Nanobody mutations against a putative death-on-curing protein

The nanobody covers a mostly helical surface, edged by loops and a bit of strand, on a putative death-on-curing protein from Bacillales. Every structure and binding effect described here comes from computation, not experiment.

Target sequence: MVYYLTAEEIIFLHYTIMEMYDDAEQAGIKFPDKFAWMLERPKTKLFGEEQFPSIIEKACCYYHSIATGHIFHNGNKRTALAVFVTFLDLNGYELTMTNKEAEDFTVYLAEDAKFRGNDCIQHLVRELKDYIRPIQKQKE

Starting nanobody: EVQLVESGGGVVQPGGSLRLSCVASRIGYIIRLAAWYRQTPGNQRDWLATIIGDVITRYADSVKGRFTVSRDNAKNTVYLQMNSLRPEDTALYYCRDTLYGYWGQGTLVTVSS

Predicted structure:
Amino acid sequence: MVYYLTAEEIIFLHYTIMEMYDDAEQAGIKFPDKFAWMLERPKTKLFGEEQFPSIIEKACCYYHSIATGHIFHNGNKRTALAVFVTFLDLNGYELTMTNKEAEDFTVYLAEDAKFRGNDCIQHLVRELKDYIRPIQKQKE
Amino acid sequence: EVQLVESGGGVVQPGGSLRLSCVASRIGYIIRLAAWYRQTPGNQRDWLATIIGDVITRYADSVKGRFTVSRDNAKNTVYLQMNSLRPEDTALYYCRDTLYGYWGQGTLVTVSS
């Protein structure tokens, strides 16, 4: 069963991130409609079919929406990475990038034209899948 | 560079309780998102519980109702209260900062008669 992040959890994470970087005065939702859409995007169904069935695809929905959507007044990239990593962890996956690699990738995601358009989540998944693995489970 | 340090492990009888603690080594570092994992020999880490701040918690079904994750903001310490311990809870217990992926070195819990 998939644990989806709630609005409260994402808002708390956003303000926590902003406080961590001493930017709390610049915190807050800028575009409430985009925030609401970001919450529902990973659950998207068309004709009864989930459009993002895997955990990795759903994580990339959050990551992309926040990094590129200008949802918050400030801290969108930092919040995007935090939400992405948190969603993966809660659903049994880990990002294997270093902190620096992940921060650089987040800038790349926010700026590169390949992440605009109809196939953006598929592009993002393709580039990230080798850096996302199940948190190690018992193996015999 | 941040190191997480777990403590509070030990030997306890079945039905007993232990409280594990997790702190960051770096002064001023605040653990915002923490998770507890455990590992038996064979290099498997099983997720147990997650806390976001000091109010939002989530638990694995195997420990729900027996384990409680909490945080003391004044001490910047994350806790795992483990009650009604069973022999299958014997493991190395890890704290993880899920925001940046830091792991601790683990604290051993042994549940045996």

Numbering runs sequentially along each chain, without an antibody scheme. All mutations are in the nanobody's binding loops, CDR1 to CDR3. Each variant is made from and compared with the working design, the best so far. Initially this is the starting nanobody, which cannot be placed reliably on the target.

1. Problem: What does R32G+L99Q, in CDR1 and CDR3, do? Solution: The modelled interaction gets weaker. The mutations remove a positive side chain and make a hydrophobic one polar, but neither design has a reliable pose, so contacts cannot explain the loss. Both are discarded.

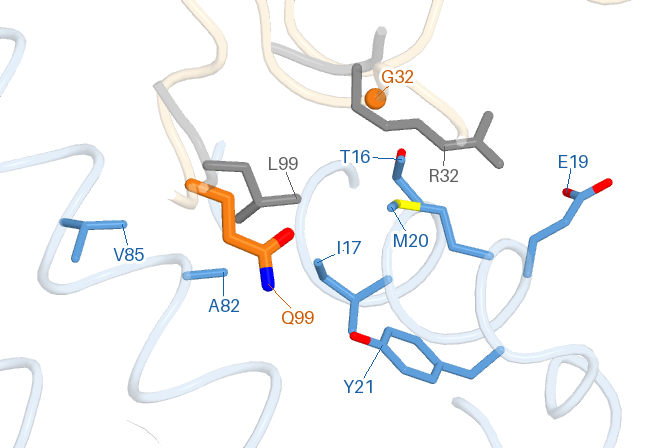
R32G+L99Q near target T16, M20 and A82, with old side chains gray, new ones orange and target residues blue. These views use one predicted model apiece and draw its polar contacts as dashes; the description keeps to bonds found in a majority of the models.

2. Problem: How does L99T, in CDR3, fare? Solution: The modelled interaction stays about the same. With either leucine or the smaller, polar threonine, the nanobody's placement is uncertain. The working design keeps L99.

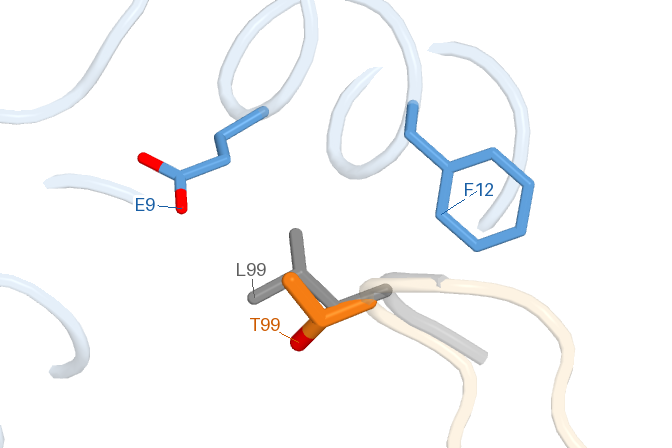
L99T near target E9 and F12, with the old binder laid onto the new pose.

3. Problem: What follows from G53S+T98V, in CDR2 and CDR3? Solution: The modelled interaction gets stronger. A credible pose emerges, with S53 grazing target T16 and V98 resting against target D89. Serine may steady a loop that glycine leaves flexible, and valine is a nonpolar match for threonine's shape, but their contributions cannot be separated. Both enter the working design.

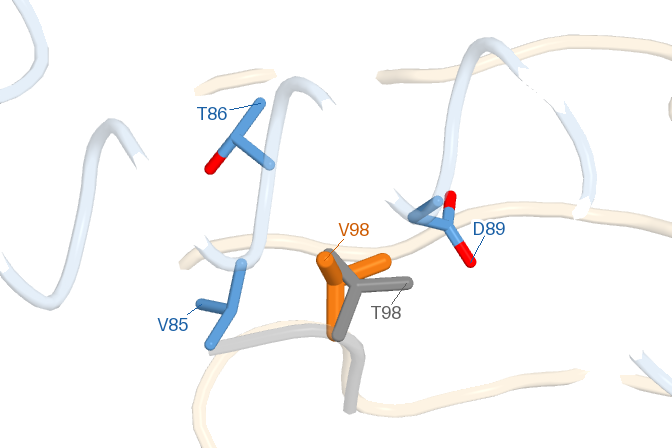
T98V beside target V85, T86 and D89.

4. Problem: What happens with S53P+I56L, both in CDR2? Solution: A much weaker modelled interaction results. S53 had brushed target T16 and I56 had lain against target E8, E9 and F12; now the pose is unreliable. Proline's rigid backbone or leucine's different branching could upset the loop. Neither is kept.

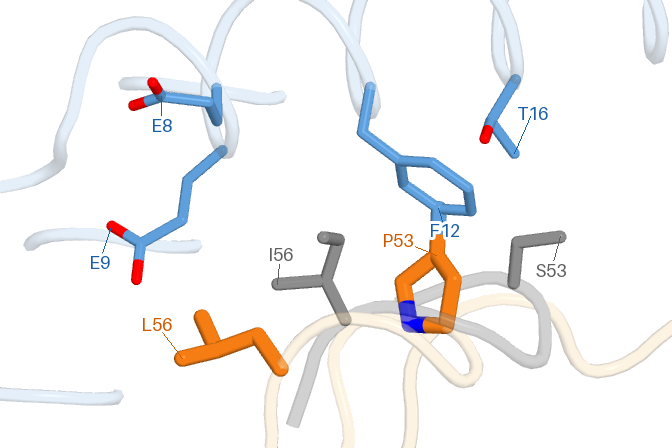
S53P+I56L near target E8, E9, F12 and T16.

5. Problem: How does R32L+Y100T, in CDR1 and CDR3, compare? Solution: It weakens the modelled interaction. L32 meets target T16 and M20 as arginine did, but T100 loses the tyrosine's contact with M20 and only skims target N99. Nanobody L33, I52 and L99 also lose packing on target L13, E9 and M20, respectively. The missing ring is a plausible but unproven cause, and the variant is dropped.

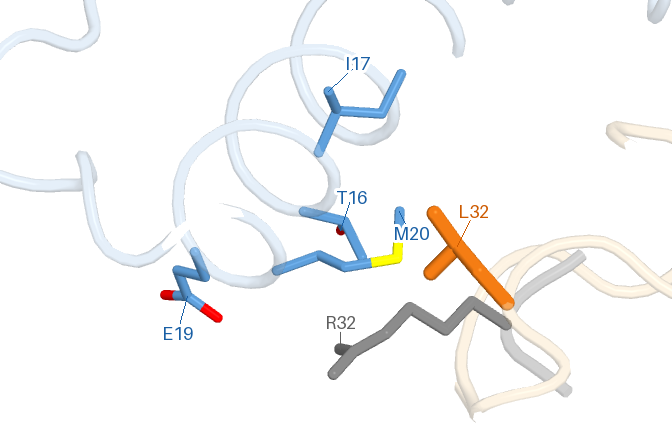
R32L beside target T16, I17, E19 and M20.

6. Problem: What is the effect of A34S, in CDR1? Solution: The modelled interaction becomes far weaker. A34 makes no consistent contact with the target, yet serine leaves the pose uncertain. Contacts do not explain this, though an added hydroxyl might disturb the nanobody's own structure. A34 stays.

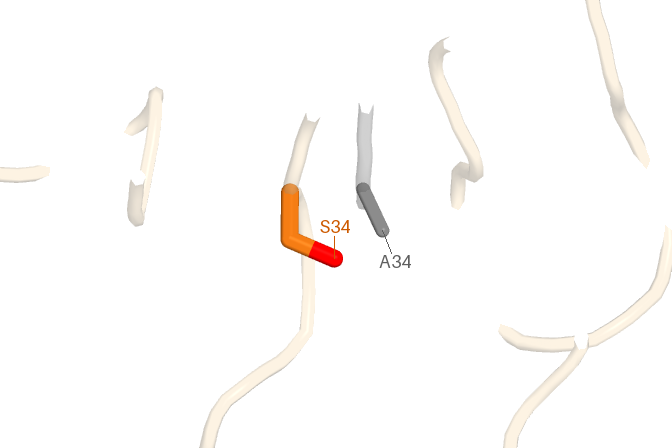
A34S, with no target residue close enough to draw.

7. Problem: What comes of L33Y+I52K, in CDR1 and CDR2? Solution: The modelled interaction is weaker. L33 had touched target L13 and T86, and I52 target E9, F12 and L13. In a different pose, Y33 meets target I17 and M20, and K52 meets M20 and Y21. The original patch may not accommodate the added bulk or charge. Both are left behind.

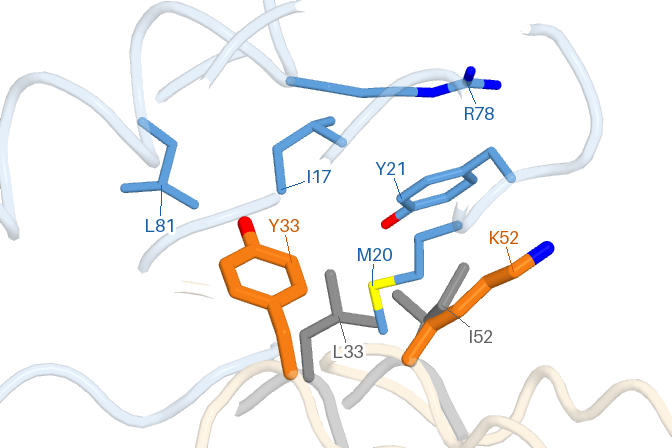
L33Y+I52K near target I17, M20 and Y21, with the old binder laid onto the new pose.

8. Problem: What does R96Y do in CDR3? Solution: This mutation makes the modelled interaction weaker. R96 forms salt bridges with target D89 and E94, whereas the tyrosine variant has no dependable pose. A neutral ring cannot replace that charge pairing, which probably helps position the nanobody. R96 is retained.

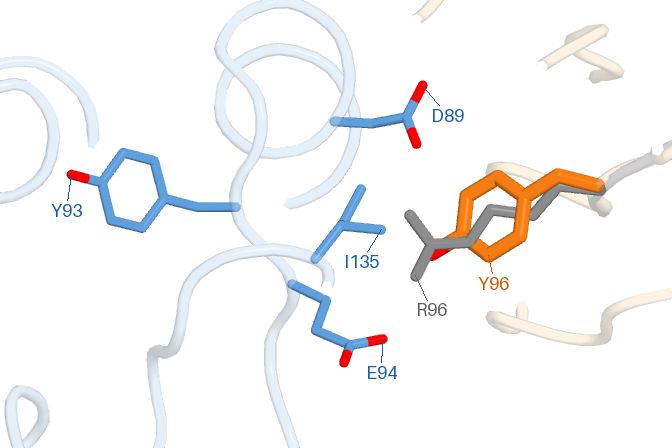
R96Y near target D89 and E94, with the variant laid onto the earlier design's pose.

9. Problem: How does L33T+V98M, in CDR1 and CDR3, perform? Solution: The modelled interaction weakens. The pose changes, and T33 only grazes target L13 and T86, where leucine sat snugly. Position 98 leaves target D89 for T16, gaining packing and a backbone hydrogen bond there. These new contacts apparently do not make up for the old arrangement, so neither mutation is adopted.

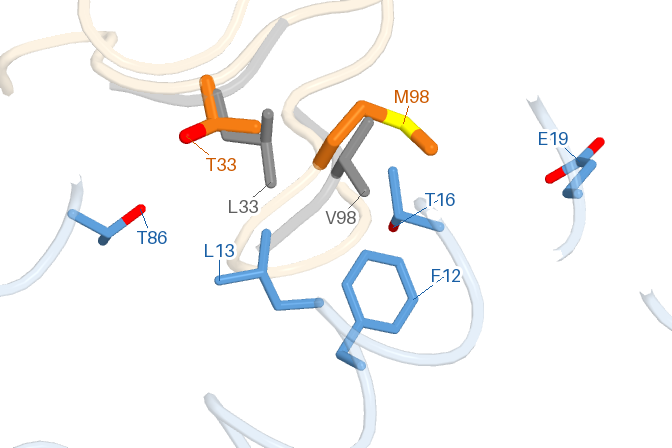
L33T+V98M near target L13, T16 and T86, with the old binder laid onto the new pose.

10. Problem: What follows from I56V, in CDR2? Solution: The modelled interaction gets much stronger. Valine lies against the same target residues as isoleucine, E8, E9 and F12, so the contacts alone do not explain the gain. Being one carbon smaller, it may fit this helix more comfortably. V56 joins the working design.

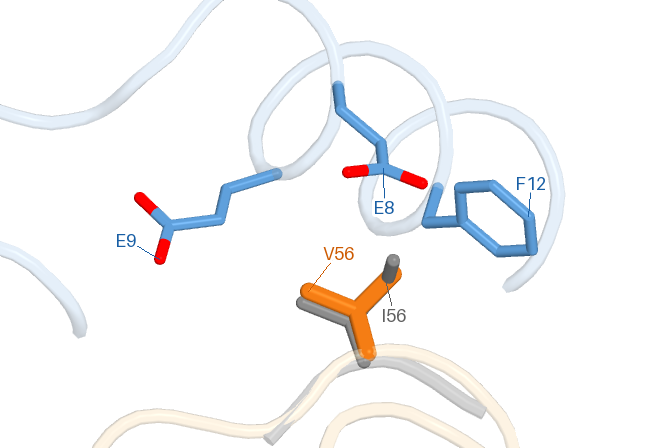
I56V beside target E8, E9 and F12.

11. Problem: What happens with I52V+V56I, both in CDR2? Solution: The modelled interaction weakens sharply. I52 had covered target E9, F12 and L13, and V56 target E8, E9 and F12; now no trustworthy pose remains. The pair has the same atoms overall, suggesting that it matters where the bulk sits. Variant 10 remains the working design.

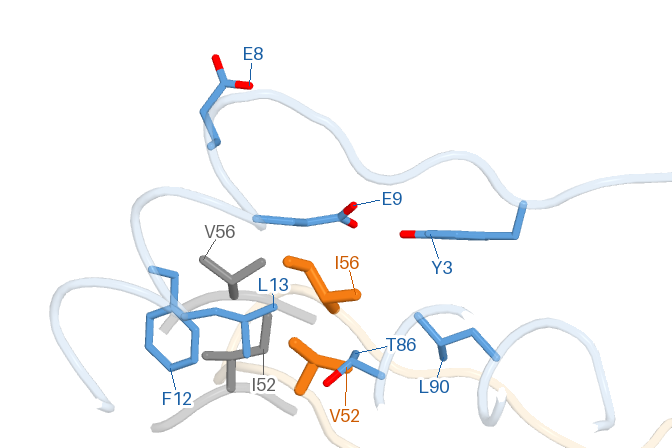
I52V+V56I near target E8, E9, F12 and L13.

12. Problem: How does L33V+V55D, in CDR1 and CDR2, fare? Solution: A stronger modelled interaction results. L33's packing on target L13 and T86 gives way to valine's light touch on L13 and T16, and D55 gives up V55's contact with target F12. Meanwhile, S53 settles against F12 and V98 gains target T86. The loops may seat better, though neither mutation can be credited alone. Both are carried forward.

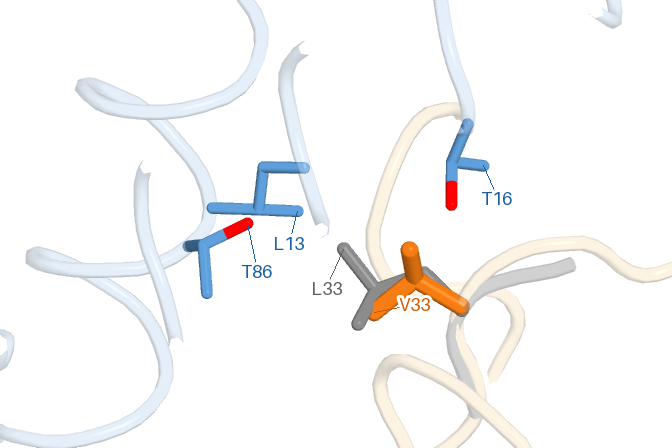
L33V beside target L13, T16 and T86.

13. Problem: What comes of V33A+V56I, in CDR1 and CDR2? Solution: The modelled interaction gets far weaker. V33 had skimmed target L13 and T16, and V56 had rested on target E8, E9 and F12; the variant cannot be placed reliably. Undoing the favorable mutation at 56 probably contributes, while alanine's share is unknown. Both valines stay.

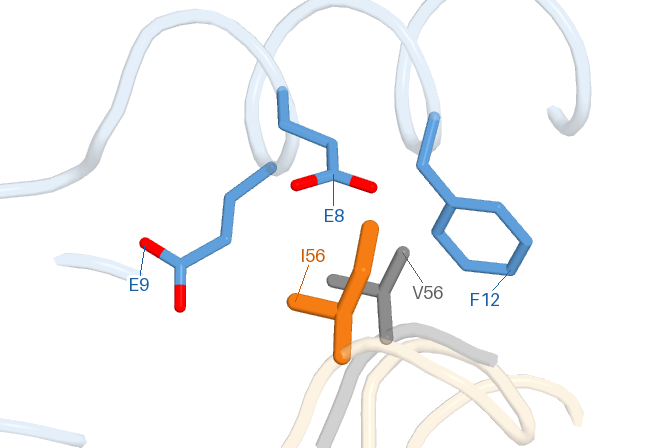
V56I near target E8, E9 and F12.

14. Problem: What does T50M+V98L, in CDR2 and CDR3, do? Solution: It greatly weakens the modelled interaction. T50 had lightly touched target D89 and L90, with V98 against target T86 and D89; afterwards the pose is in doubt. Either longer side chain could crowd this helix. The variant is set aside.

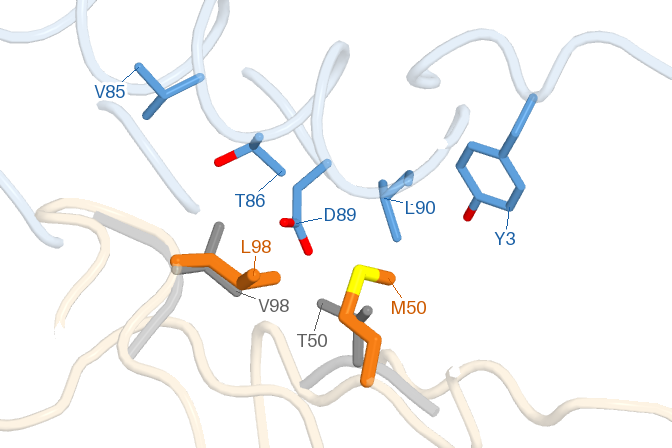
T50M+V98L near target T86, D89 and L90.

15. Problem: How does R32K+R96H, in CDR1 and CDR3, compare? Solution: The modelled interaction comes out weaker. K32 preserves the contacts with target T16 and M20, but H96 offers just a hydrogen bond to target D89 in place of salt bridges to D89 and E94. Histidine is shorter and mostly uncharged, a likely cause that agrees with variant 8. Both arginines stay.

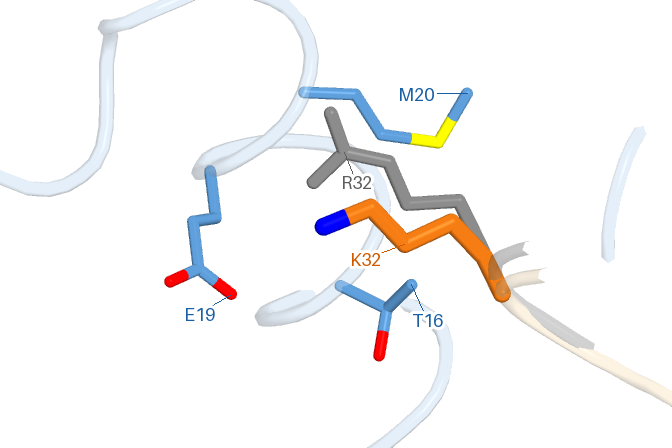
R32K beside target T16, E19 and M20.

16. Problem: What is the effect of S53T+R58L, both in CDR2? Solution: The modelled interaction becomes much weaker. T53 still meets target F12, but L58 loses arginine's salt bridge to target E9 and hydrogen bond to the backbone of target Y4. It leans instead on target Y3 and L90, and T50 also settles onto L90. Nonpolar contact seems a poor substitute here, although S53T may contribute. Neither is kept.

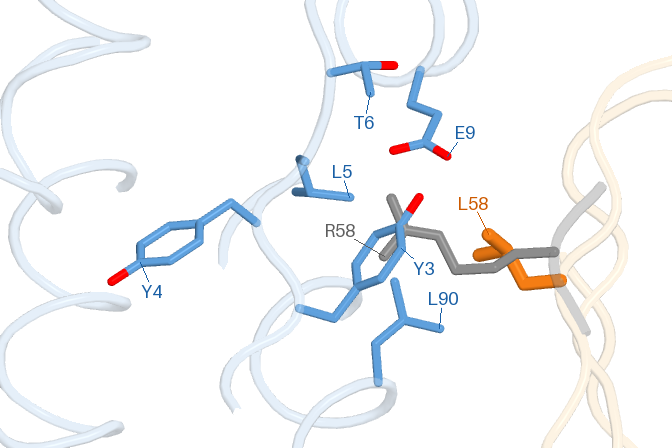
R58L near target Y3, Y4, E9 and L90.

17. Problem: What happens with I52V, in CDR2? Solution: Here the modelled interaction is far weaker. Valine keeps isoleucine's contacts with target F12 and L13 but no longer reaches E9. The extra carbon appears to fill useful space, so the trimming that helps at 56 hurts at 52. I52 stays.

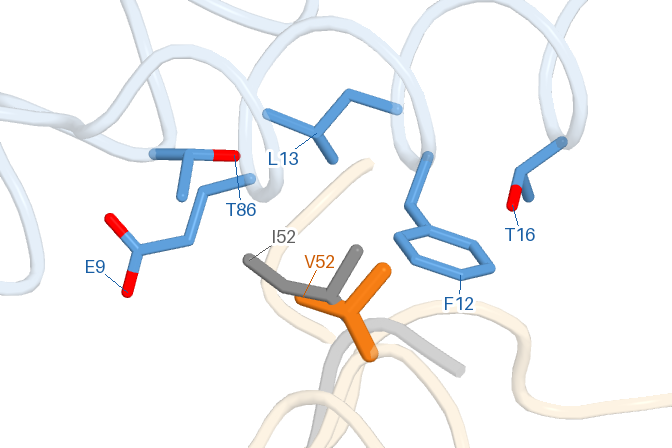
I52V beside target E9, F12 and L13.

The best design overall is variant 12, carrying L33V+G53S+V55D+I56V+T98V. It has a confidently predicted interface and a far stronger modelled interaction than the start.

Final nanobody: EVQLVESGGGVVQPGGSLRLSCVASRIGYIIRVAAWYRQTPGNQRDWLATIISDDVTRYADSVKGRFTVSRDNAKNTVYLQMNSLRPEDTALYYCRDVLYGYWGQGTLVTVSS

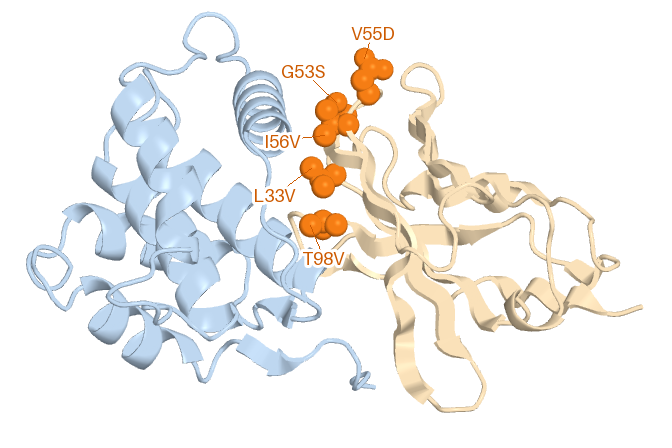
The final complex, with the target pale blue, the binder pale orange and side chains that differ from the start as orange spheres.

The predictions favor a binder with closely sized hydrophobic side chains against the target helix bearing E8, E9, F12 and L13: isoleucine at 52 and valine at 56, with a small serine at 53. They also favor arginine at 58, for target E9 and the Y4 backbone, and at 96, for target D89 and E94. Compact V98 suits target T86 and D89, while R32, L99 and Y100 gather around target M20. The nanobody framework contributes too, though it is never varied: Y37 hydrogen-bonds to target D89, W47 rests on target L90, and Y37 and W103 meet target I135.

The single mutations to avoid, by these predictions, are I52V, R96Y, A34S and a return to isoleucine at 56. With less certainty, because they appear only in pairs, the predictions also disfavor longer side chains at 50 and 98, a bulky ring at 33, proline at 53, and losing the charge at 58 or the ring at 100.